# Mutational analysis of a minibinder against a GIY-YIG domain protein

The target was a GIY-YIG domain-containing protein from Pseudomonadota, possibly a single domain of it. Its site comprised hydrophobic helix and loop residues bordered by polar and charged side chains. All structures and outcomes described here were computed, and none was tested experimentally.

Target sequence: MAFMGANRYAAFAQPWTDHLEKSLNFQQAYAALESLIHSLPSLFSDVTVNFAFGENRPAIGDWLDPLNLGLLATGDGIGSKSGVYFFGSPEGEIIYIGKATKNNLHHRVWDHVKTPQVELDGRRTFPKHGFSERSYTPEQTACILGGDAFLGVVTVSDPELVSMVEVYLHTVHVKTHGCLPCLNKQIG

Starting 67-residue minibinder: MLSEKEIEALAEIFGDFISVFGGMSKEEFREALRNPEDKDKVIEKLQDIFERLGVDSSKFFKRLKSL

In silico complex, binder last:
């Protein structure tokens, strides 16, 4: 057992199974969403659900400059669609779950991070972010500001279902961990 | 028209939600979804909760009632 610095609550099961973050990871969130789709065929059987980026979710800082506000739209054309999106920590833990219901994934995702600063190597950082600064600690927002947060996007071809998908994912998170993702302030 | 599996999924998705905001237990919600006379009433109750929270979901609830 290599766990050190046992300032956690349980003395023996600290490093991999316990107390680091009370959040879903991307794999768990995606599995929950697939379970939803299979559980409600009356709603989803003729609806296309696309897990954009697959396993290769980009860090938000890896995308070029702000004229790439269409980055979500120009790659797979997902920025002009509806669906749910996720910010994840560098470790892959979900820190935010949001939605776009008006074929506006591009605007919804980028509203959170504002205009990026482009570094010499082309990487983006965010000197100001759209999450309320007074509501969050520097630790909660550091990976967003540094451009290290991963972005997951799942498009849903029927925008009328998107609000339910987001509520479901929030509910799964609360049910599993007793809380929302750390940057979400309310269900929905 | 909702299958038993779908009723359980809806109860799982919304049951804790409606018990906190709607004054109805998860079990009451599940049973109401099974009963055609009660299904539309509980869906409308859930819609009213969403409306009070400012969530625009009227098209979703219309579709849900049609099932």
């Amino acid at each position: 057992m290599a766990f050190m610095g046992a300032n956690r609550y349980a003395a023996f099961a600290q490093p991999w199974t316990d107390h680091l973050e009370k959040s879903l990871n991307f794999q768990q969130a995606y599995a929950a969403l697939e379970s939803l789709i299979h559980s409600l065929p009356s709603l989803f059987s003729d609806v296309t659900v696309n897990f954009a980026f697959g396993e290769n979710r980009p860090a938000i800082g890896d995308w070029l400059d702000p004229l790439n506000l269409g980055l979500l739209a120009t790659g797979d054309g997902i920025g002009s669609k509806s669906g749910v999106y996720f910010f994840g920590s560098p470790e892959g833990e979900i820190i935010y779950i949001g939605k776009a219901t008006k074929n506006n994934l591009h605007h919804r995702v980028w509203d959170h991070v504002k205009t990026p600063q482009v570094e010499l190597d082309g990487r983006r950082t965010f000197p100001k972010h759209g999450f309320s600064e007074r509501s969050y600690t520097p630790e909660q927002t550091a990976c967003i500001l540094g451009g290290d947060a991963f972005l997951g996007v799942v498009t849903v071809s029927d925008p009328e279902l998107v609000s339910m998908v987001e509520v479901y994912l929030h509910t799964v998170h609360v049910k599993t961990h007793g809380c929302l993702p750390c940057l979400n302030k309310q269900i929905g | 028209m909702l299958s038993e599996k779908e009723i359980e999924a809806l109860a799982e998705i919304f049951g804790d939600f409606i018990s906190v905001f709607g004054g109805m237990s998860k079990e009451e919600f599940r049973e109401a979804l099974r009963n055609p006379e009660d299904k539309d009433k509980v869906i409308e109750k859930l819609q009213d909760i969403f409306e009070r929270l400012g969530v625009d979901s009227s098209k979703f609830f219309k579709r849900l009632k049609s099932l």

Initially, the binder's first helix lay against target Leu36, Leu40, Met164 and Tyr168, its third met Val167, and its fourth reached Leu43, Asp158 and Glu160.

## 1. Lys26→Glu

With Lys26→Glu, the binder was predicted to bind far more avidly. Lys26, in its second helix, had lain near target Lys175, whereas the glutamate made no lasting contact. Relief of charge repulsion was therefore the likely explanation. This mutant became the running best.

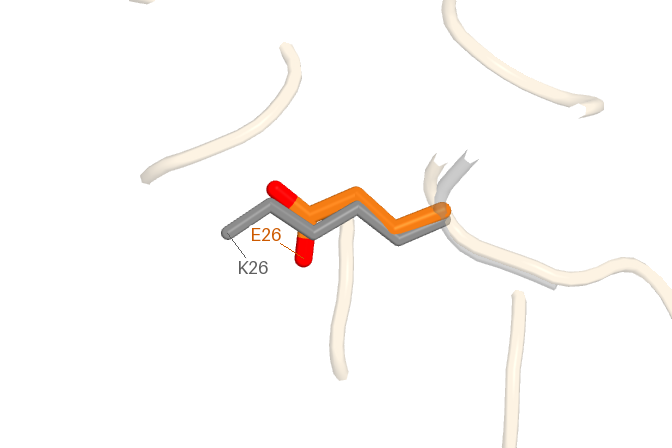
Lys26→Glu, with the old binder superposed on the new pose, the old side chain gray and the new orange; target residues, elsewhere blue, are too distant to appear. Only one of the repeated predictions is pictured each time, with dashes for its possible hydrogen bonds; a bond that most other predictions lack is treated as absent in the text.

## 2. Lys5→Pro and Asp56→Ala

Compared with the running best, Lys5→Pro with Asp56→Ala produced much looser predicted binding and was discarded. In the first helix, proline lost the lysine's hydrogen bond to the backbone of target His38 and only grazed Ser39. Binder loop residue 56 kept its backbone hydrogen bond to target Ser163, although either mutation could have been responsible.

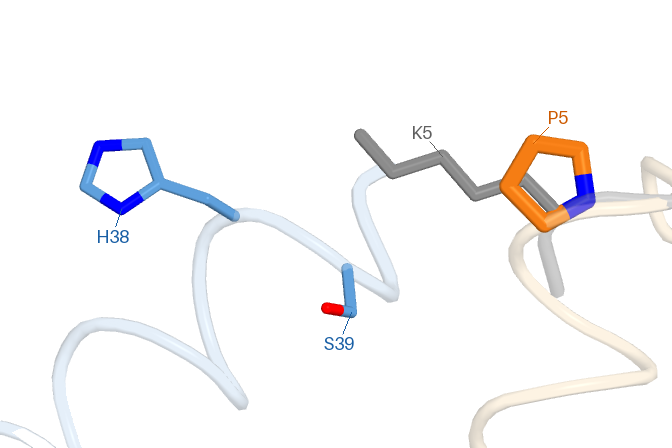
Lys5→Pro beside target His38 and Ser39.

## 3. Glu6→Ser and Phe17→His

In this binder, Glu6→Ser with Phe17→His sharply reduced predicted binding and was not kept. Glu6 had hydrogen-bonded to target Ser42, and Phe17 had rested on target Ile187. The mutant could not be placed reliably, so the weakening of these first-helix contacts remained an inference.

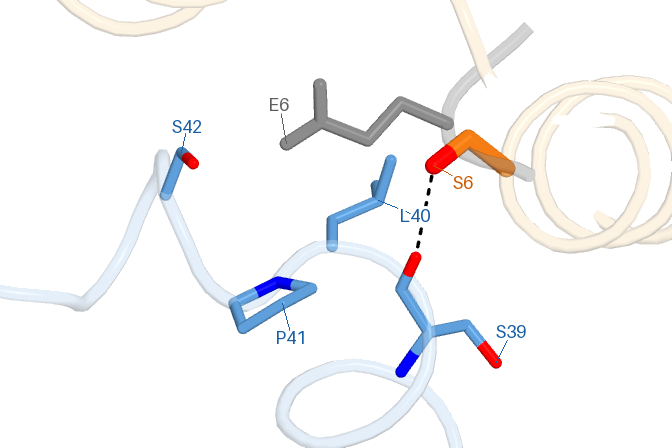
Glu6→Ser beside target Ser39, Leu40, Pro41 and Ser42.

## 4. Phe17→Glu and Val20→Phe

Predicted affinity for Phe17→Glu with Val20→Phe was severely compromised, and both were dropped. No dependable binding geometry emerged. A carboxylate probably suited the hydrophobic target Ile187 poorly, but added bulk at binder position 20, previously without a stable contact, may also have mattered.

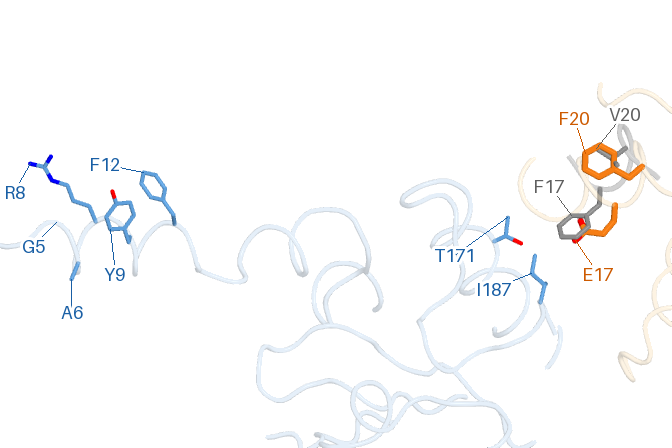
Phe17→Glu and Val20→Phe near target Arg8, Tyr9, Phe12, Thr171 and Ile187.

## 5. Lys5→Gln, Asp16→Tyr and Val20→Gln

The binding prediction for Lys5→Gln, Asp16→Tyr and Val20→Gln was essentially no change, so the running best stood. Gln5 preserved the contacts with target His38 and Ser39. Further along the first helix, Asp16 had only brushed target Lys175, and neither Tyr16 nor Gln20 engaged the target consistently.

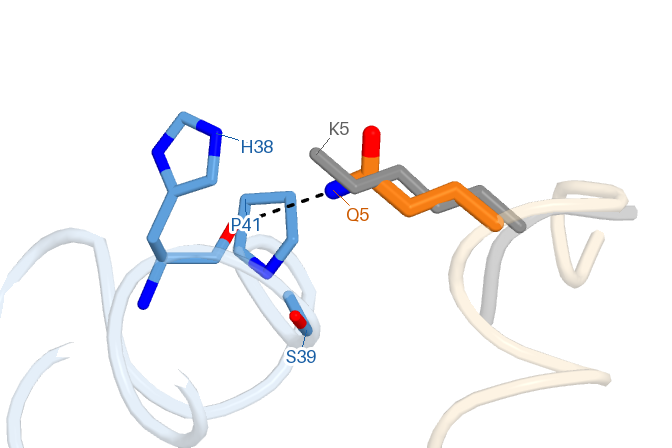
Lys5→Gln beside target His38, Ser39 and Pro41.

## 6. Lys5→Gln and Ile13→Leu

With Lys5→Gln and Ile13→Leu, the binder was expected to bind more avidly, and both were carried forward. Gln5 again reproduced the lysine's contacts. Leu13, in the first helix, retained target Tyr168 and exchanged Leu36 for Val167, while binder Phe21 reached target Phe3. Leucine's different branching plausibly fitted this hydrophobic surface better, though it was not tested alone.

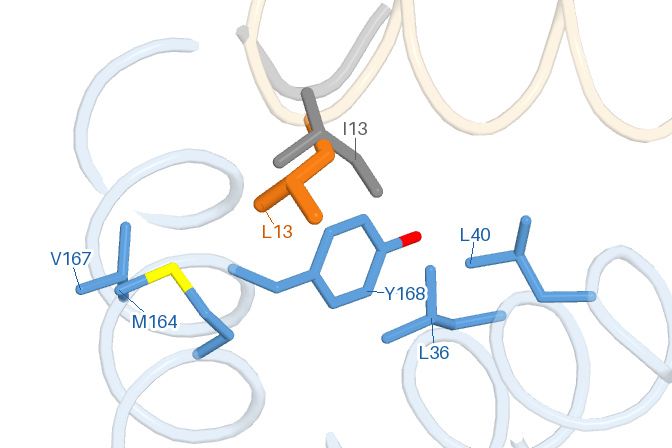
Ile13→Leu among target Leu36, Leu40, Met164, Val167 and Tyr168.

## 7. Phe17→Leu

Relative to the running best, Phe17→Leu produced far looser modelled binding and was rejected. The ring had lain against target Val167 and Ile187, whereas leucine met Thr171. The contacts of binder Leu13 with Val167 and of binder Phe21 with Phe3 also disappeared. New contacts around target Ile187 apparently did not compensate.

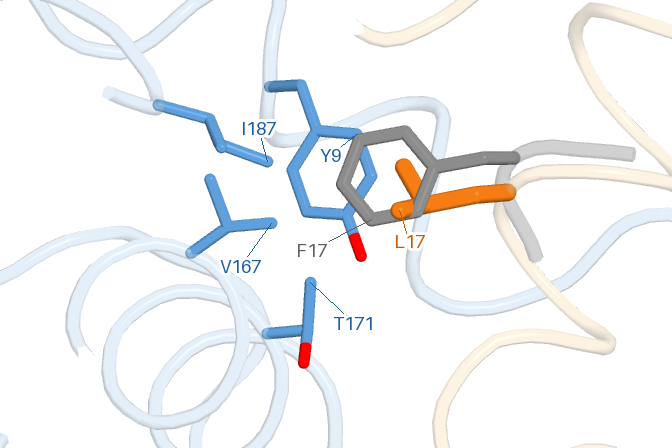
Phe17→Leu near target Tyr9, Val167, Thr171 and Ile187.

## 8. Phe14→Leu, Phe17→Leu and Lys62→Arg

Together, Phe14→Leu, Phe17→Leu and Lys62→Arg boosted predicted binding, and all entered the running best. In the first helix, Leu14 stayed on target Met164, Leu17 touched Thr171 and Ile187, and Leu13 added Leu36 and Met164, although Gln5 lost its contacts. In the fourth helix, Arg62 formed a salt bridge to target Glu160 that lysine had not made.

A mutation harmful by itself was thus accommodated in combination. The two smaller side chains may have let the helix settle differently, but their contribution could not be separated from the arginine's.

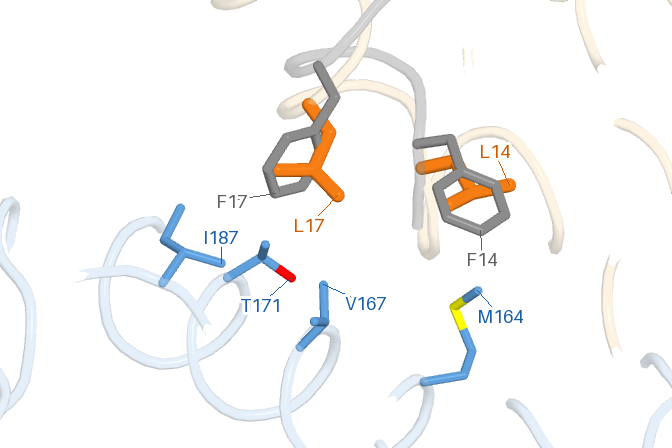
Phe14→Leu and Phe17→Leu against target Met164, Val167, Thr171 and Ile187.

## 9. Val55→Ile and Ser66→Ala

Computed affinity for Val55→Ile with Ser66→Ala was improved, and both were retained. In the binder's loop, the larger Ile55 kept target Val167 and also reached Ile187 and Gly188. Position 66, in the fourth helix, had no persistent contact in either form. Fuller hydrophobic packing was a plausible cause, although alanine might also have stabilized its helix.

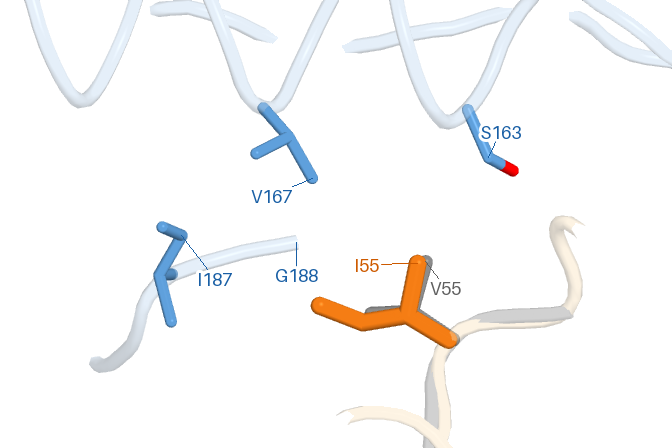
Val55→Ile near target Ser163, Val167, Ile187 and Gly188, with the old binder superposed on the new pose.

## 10. Phe21→Glu and Leu53→Gln

The binding prediction for Phe21→Glu with Leu53→Gln was a large loss, and neither was adopted. Phe21, in the first helix, had covered target Phe3 and Tyr9, while Leu53, in the third, had met Phe3 and Ile187. Glu21 found no stable partner, and Gln53 only skimmed target Gln186. The polar replacements apparently dismantled a shared hydrophobic cluster.

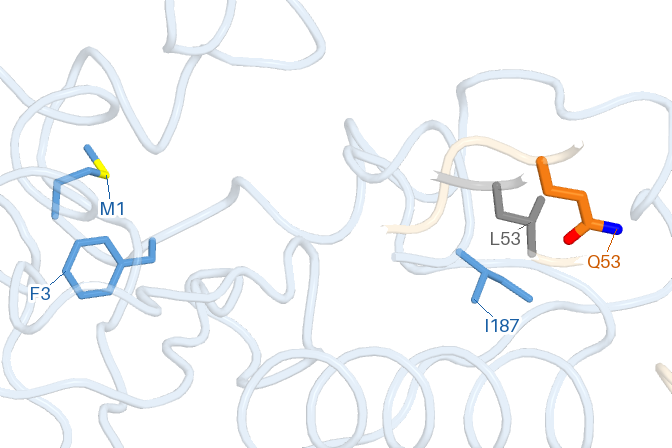
Leu53→Gln near target Met1, Phe3 and Ile187.

## 11. Leu33→Trp and Val42→Ala

With Leu33→Trp and Val42→Ala, the binder was predicted to bind far less avidly, and the pair was set aside. Neither original residue, in the second and third helices respectively, had steadily touched the target, and the mutant gave no reliable complex. Contacts did not explain the result; the binder's own fold may have been disturbed.

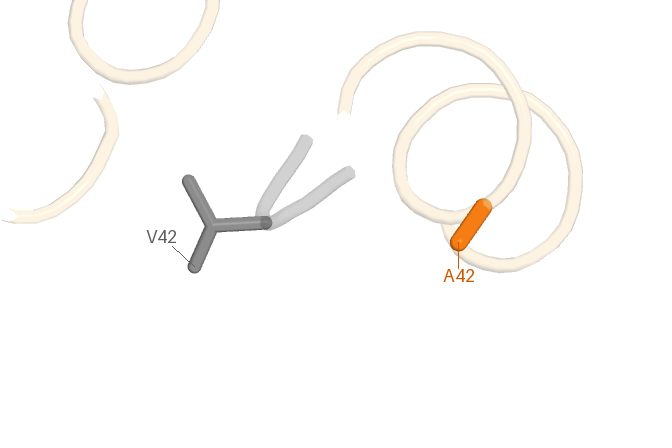
Val42→Ala, with the mutant superposed on the earlier pose and no target residue near enough to show.

## 12. Ile55→Glu and Leu67→Val

Against the running best, Ile55→Glu with Leu67→Val produced looser predicted binding and was not kept. Glu55 gained a salt bridge to target Lys99 and a hydrogen bond to Ser163, but approached the like-charged Glu166 and abandoned Val167 and Ile187. At the binder's terminus, the shorter Val67 scarcely reached target Ser42 and Leu43. Lost packing and repulsion seemingly outweighed the new polar bonds.

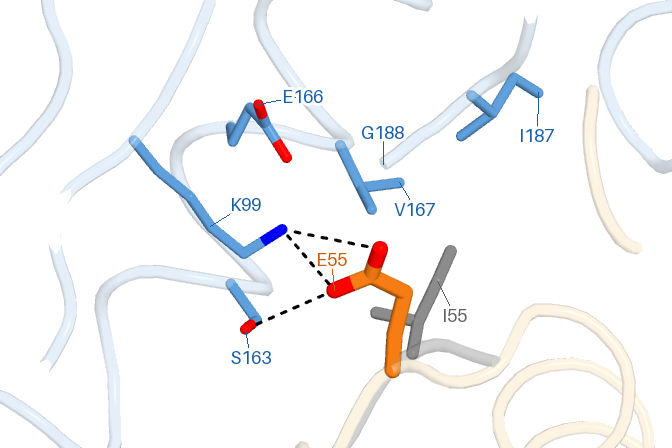
Ile55→Glu among target Lys99, Ser163, Glu166, Val167 and Ile187.

## 13. Leu10→Gln, Ile55→Met and Phe60→Tyr

In this binder, Leu10→Gln, Ile55→Met and Phe60→Tyr greatly reduced modelled binding and were discarded. Leu10, in the first helix, had contacted target Leu40; Ile55 had met Val167, Ile187 and Gly188; and Phe60, in the fourth helix, had lain against Leu43, Phe44 and Met164. Polar groups probably suited these surfaces poorly, but the mutant's placement was uncertain and no mutation was isolated.

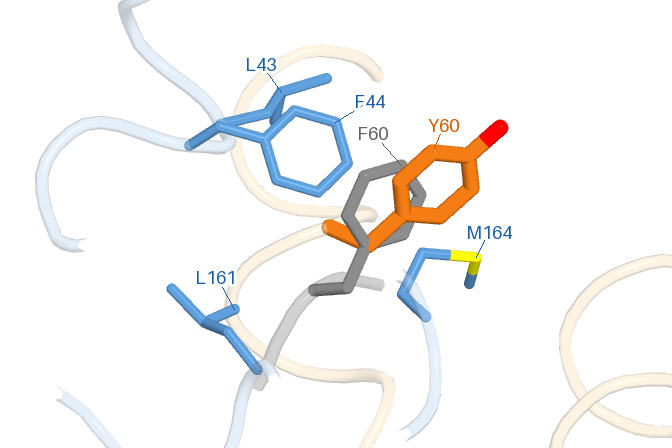
Phe60→Tyr near target Leu43, Phe44, Leu161 and Met164, with the mutant superposed on the earlier pose.

## 14. Asp16→Tyr

Predicted affinity for Asp16→Tyr was essentially unaltered, so aspartate remained. It had formed a salt bridge with target Arg8 and a hydrogen bond with Tyr9. Tyrosine instead leaned on target Val174, Lys175 and Ile187, while binder Glu26 paired with Lys175 and packing around Tyr9 was lost. One set of contacts appeared to offset the other.

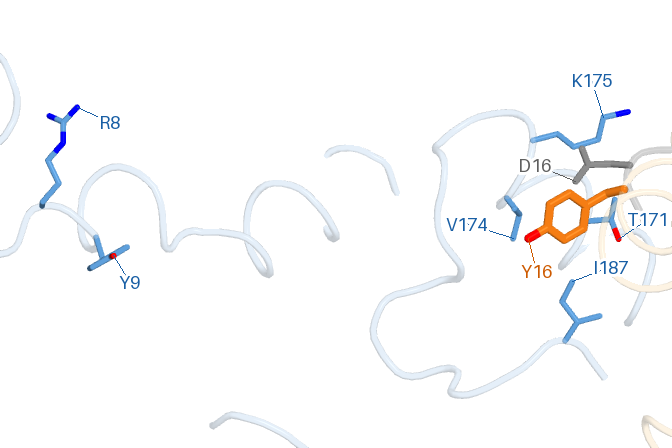
Asp16→Tyr near target Arg8, Tyr9, Val174, Lys175 and Ile187.

## 15. Asp56→Phe

The binding prediction for Asp56→Phe was a large loss, leaving the running best unchanged. Aspartate had only grazed target Ser163 and phenylalanine held no contact, so the interface offered little explanation. Aspartate may have supported the binder's loop conformation, which would also fit the earlier mutant containing Ala56.

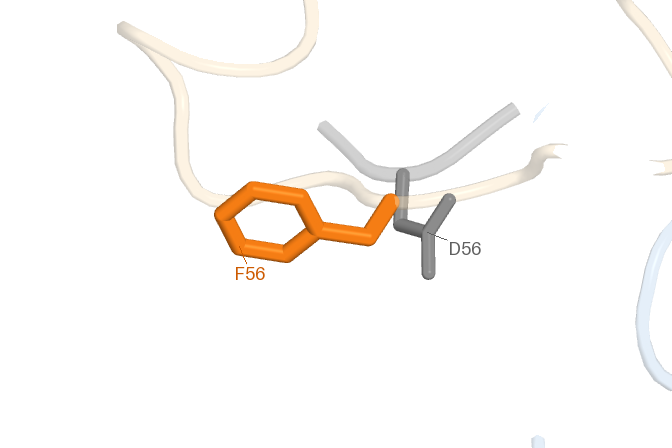
Asp56→Phe, with no target residue near enough to show.

## The final design and the target's preferences

The best design was mutant 9, which had a confidently modelled interface and far better predicted binding than the start. It carried Lys5→Gln, Ile13→Leu, Phe14→Leu, Phe17→Leu, Lys26→Glu, Val55→Ile, Lys62→Arg and Ser66→Ala.

Final sequence: MLSEQEIEALAELLGDLISVFGGMSEEEFREALRNPEDKDKVIEKLQDIFERLGIDSSKFFRRLKAL

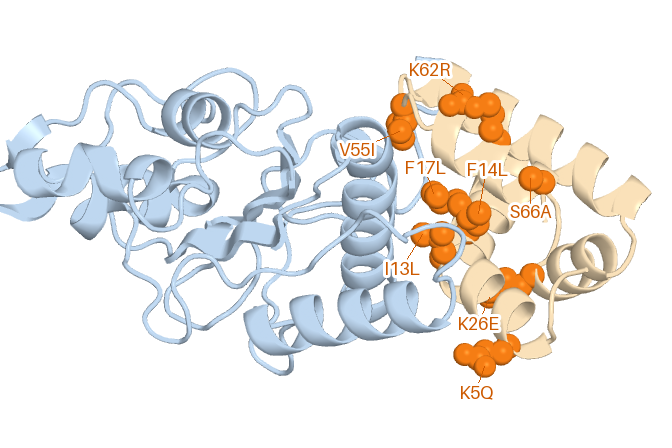
The final complex, with the target pale blue, the binder pale orange and side chains differing from the start as orange spheres.

The predictions favored a broad hydrophobic face. Binder leucines 10, 13 and 14 covered target Leu36, Leu40, Met164 and Tyr168, while binder Phe60 and Leu67 met target Leu43. Nonpolar side chains at binder positions 17, 21, 53 and 55 covered target Phe3, Tyr9, Val167 and Ile187, although Leu17 was favored only alongside Leu14 and Arg62. At the rim, the models preferred glutamate to lysine at binder position 26, near target Lys175, placed basic fourth-helix residues against target Asp46, Asp158 and Glu160, and accepted aspartate or tyrosine at binder position 16.

The predictions disfavored mutants that put polar or charged groups into the hydrophobic face, even when a salt bridge resulted. They also argued against replacing binder Asp56, or Leu33 and Val42 together, however little those residues touched the target.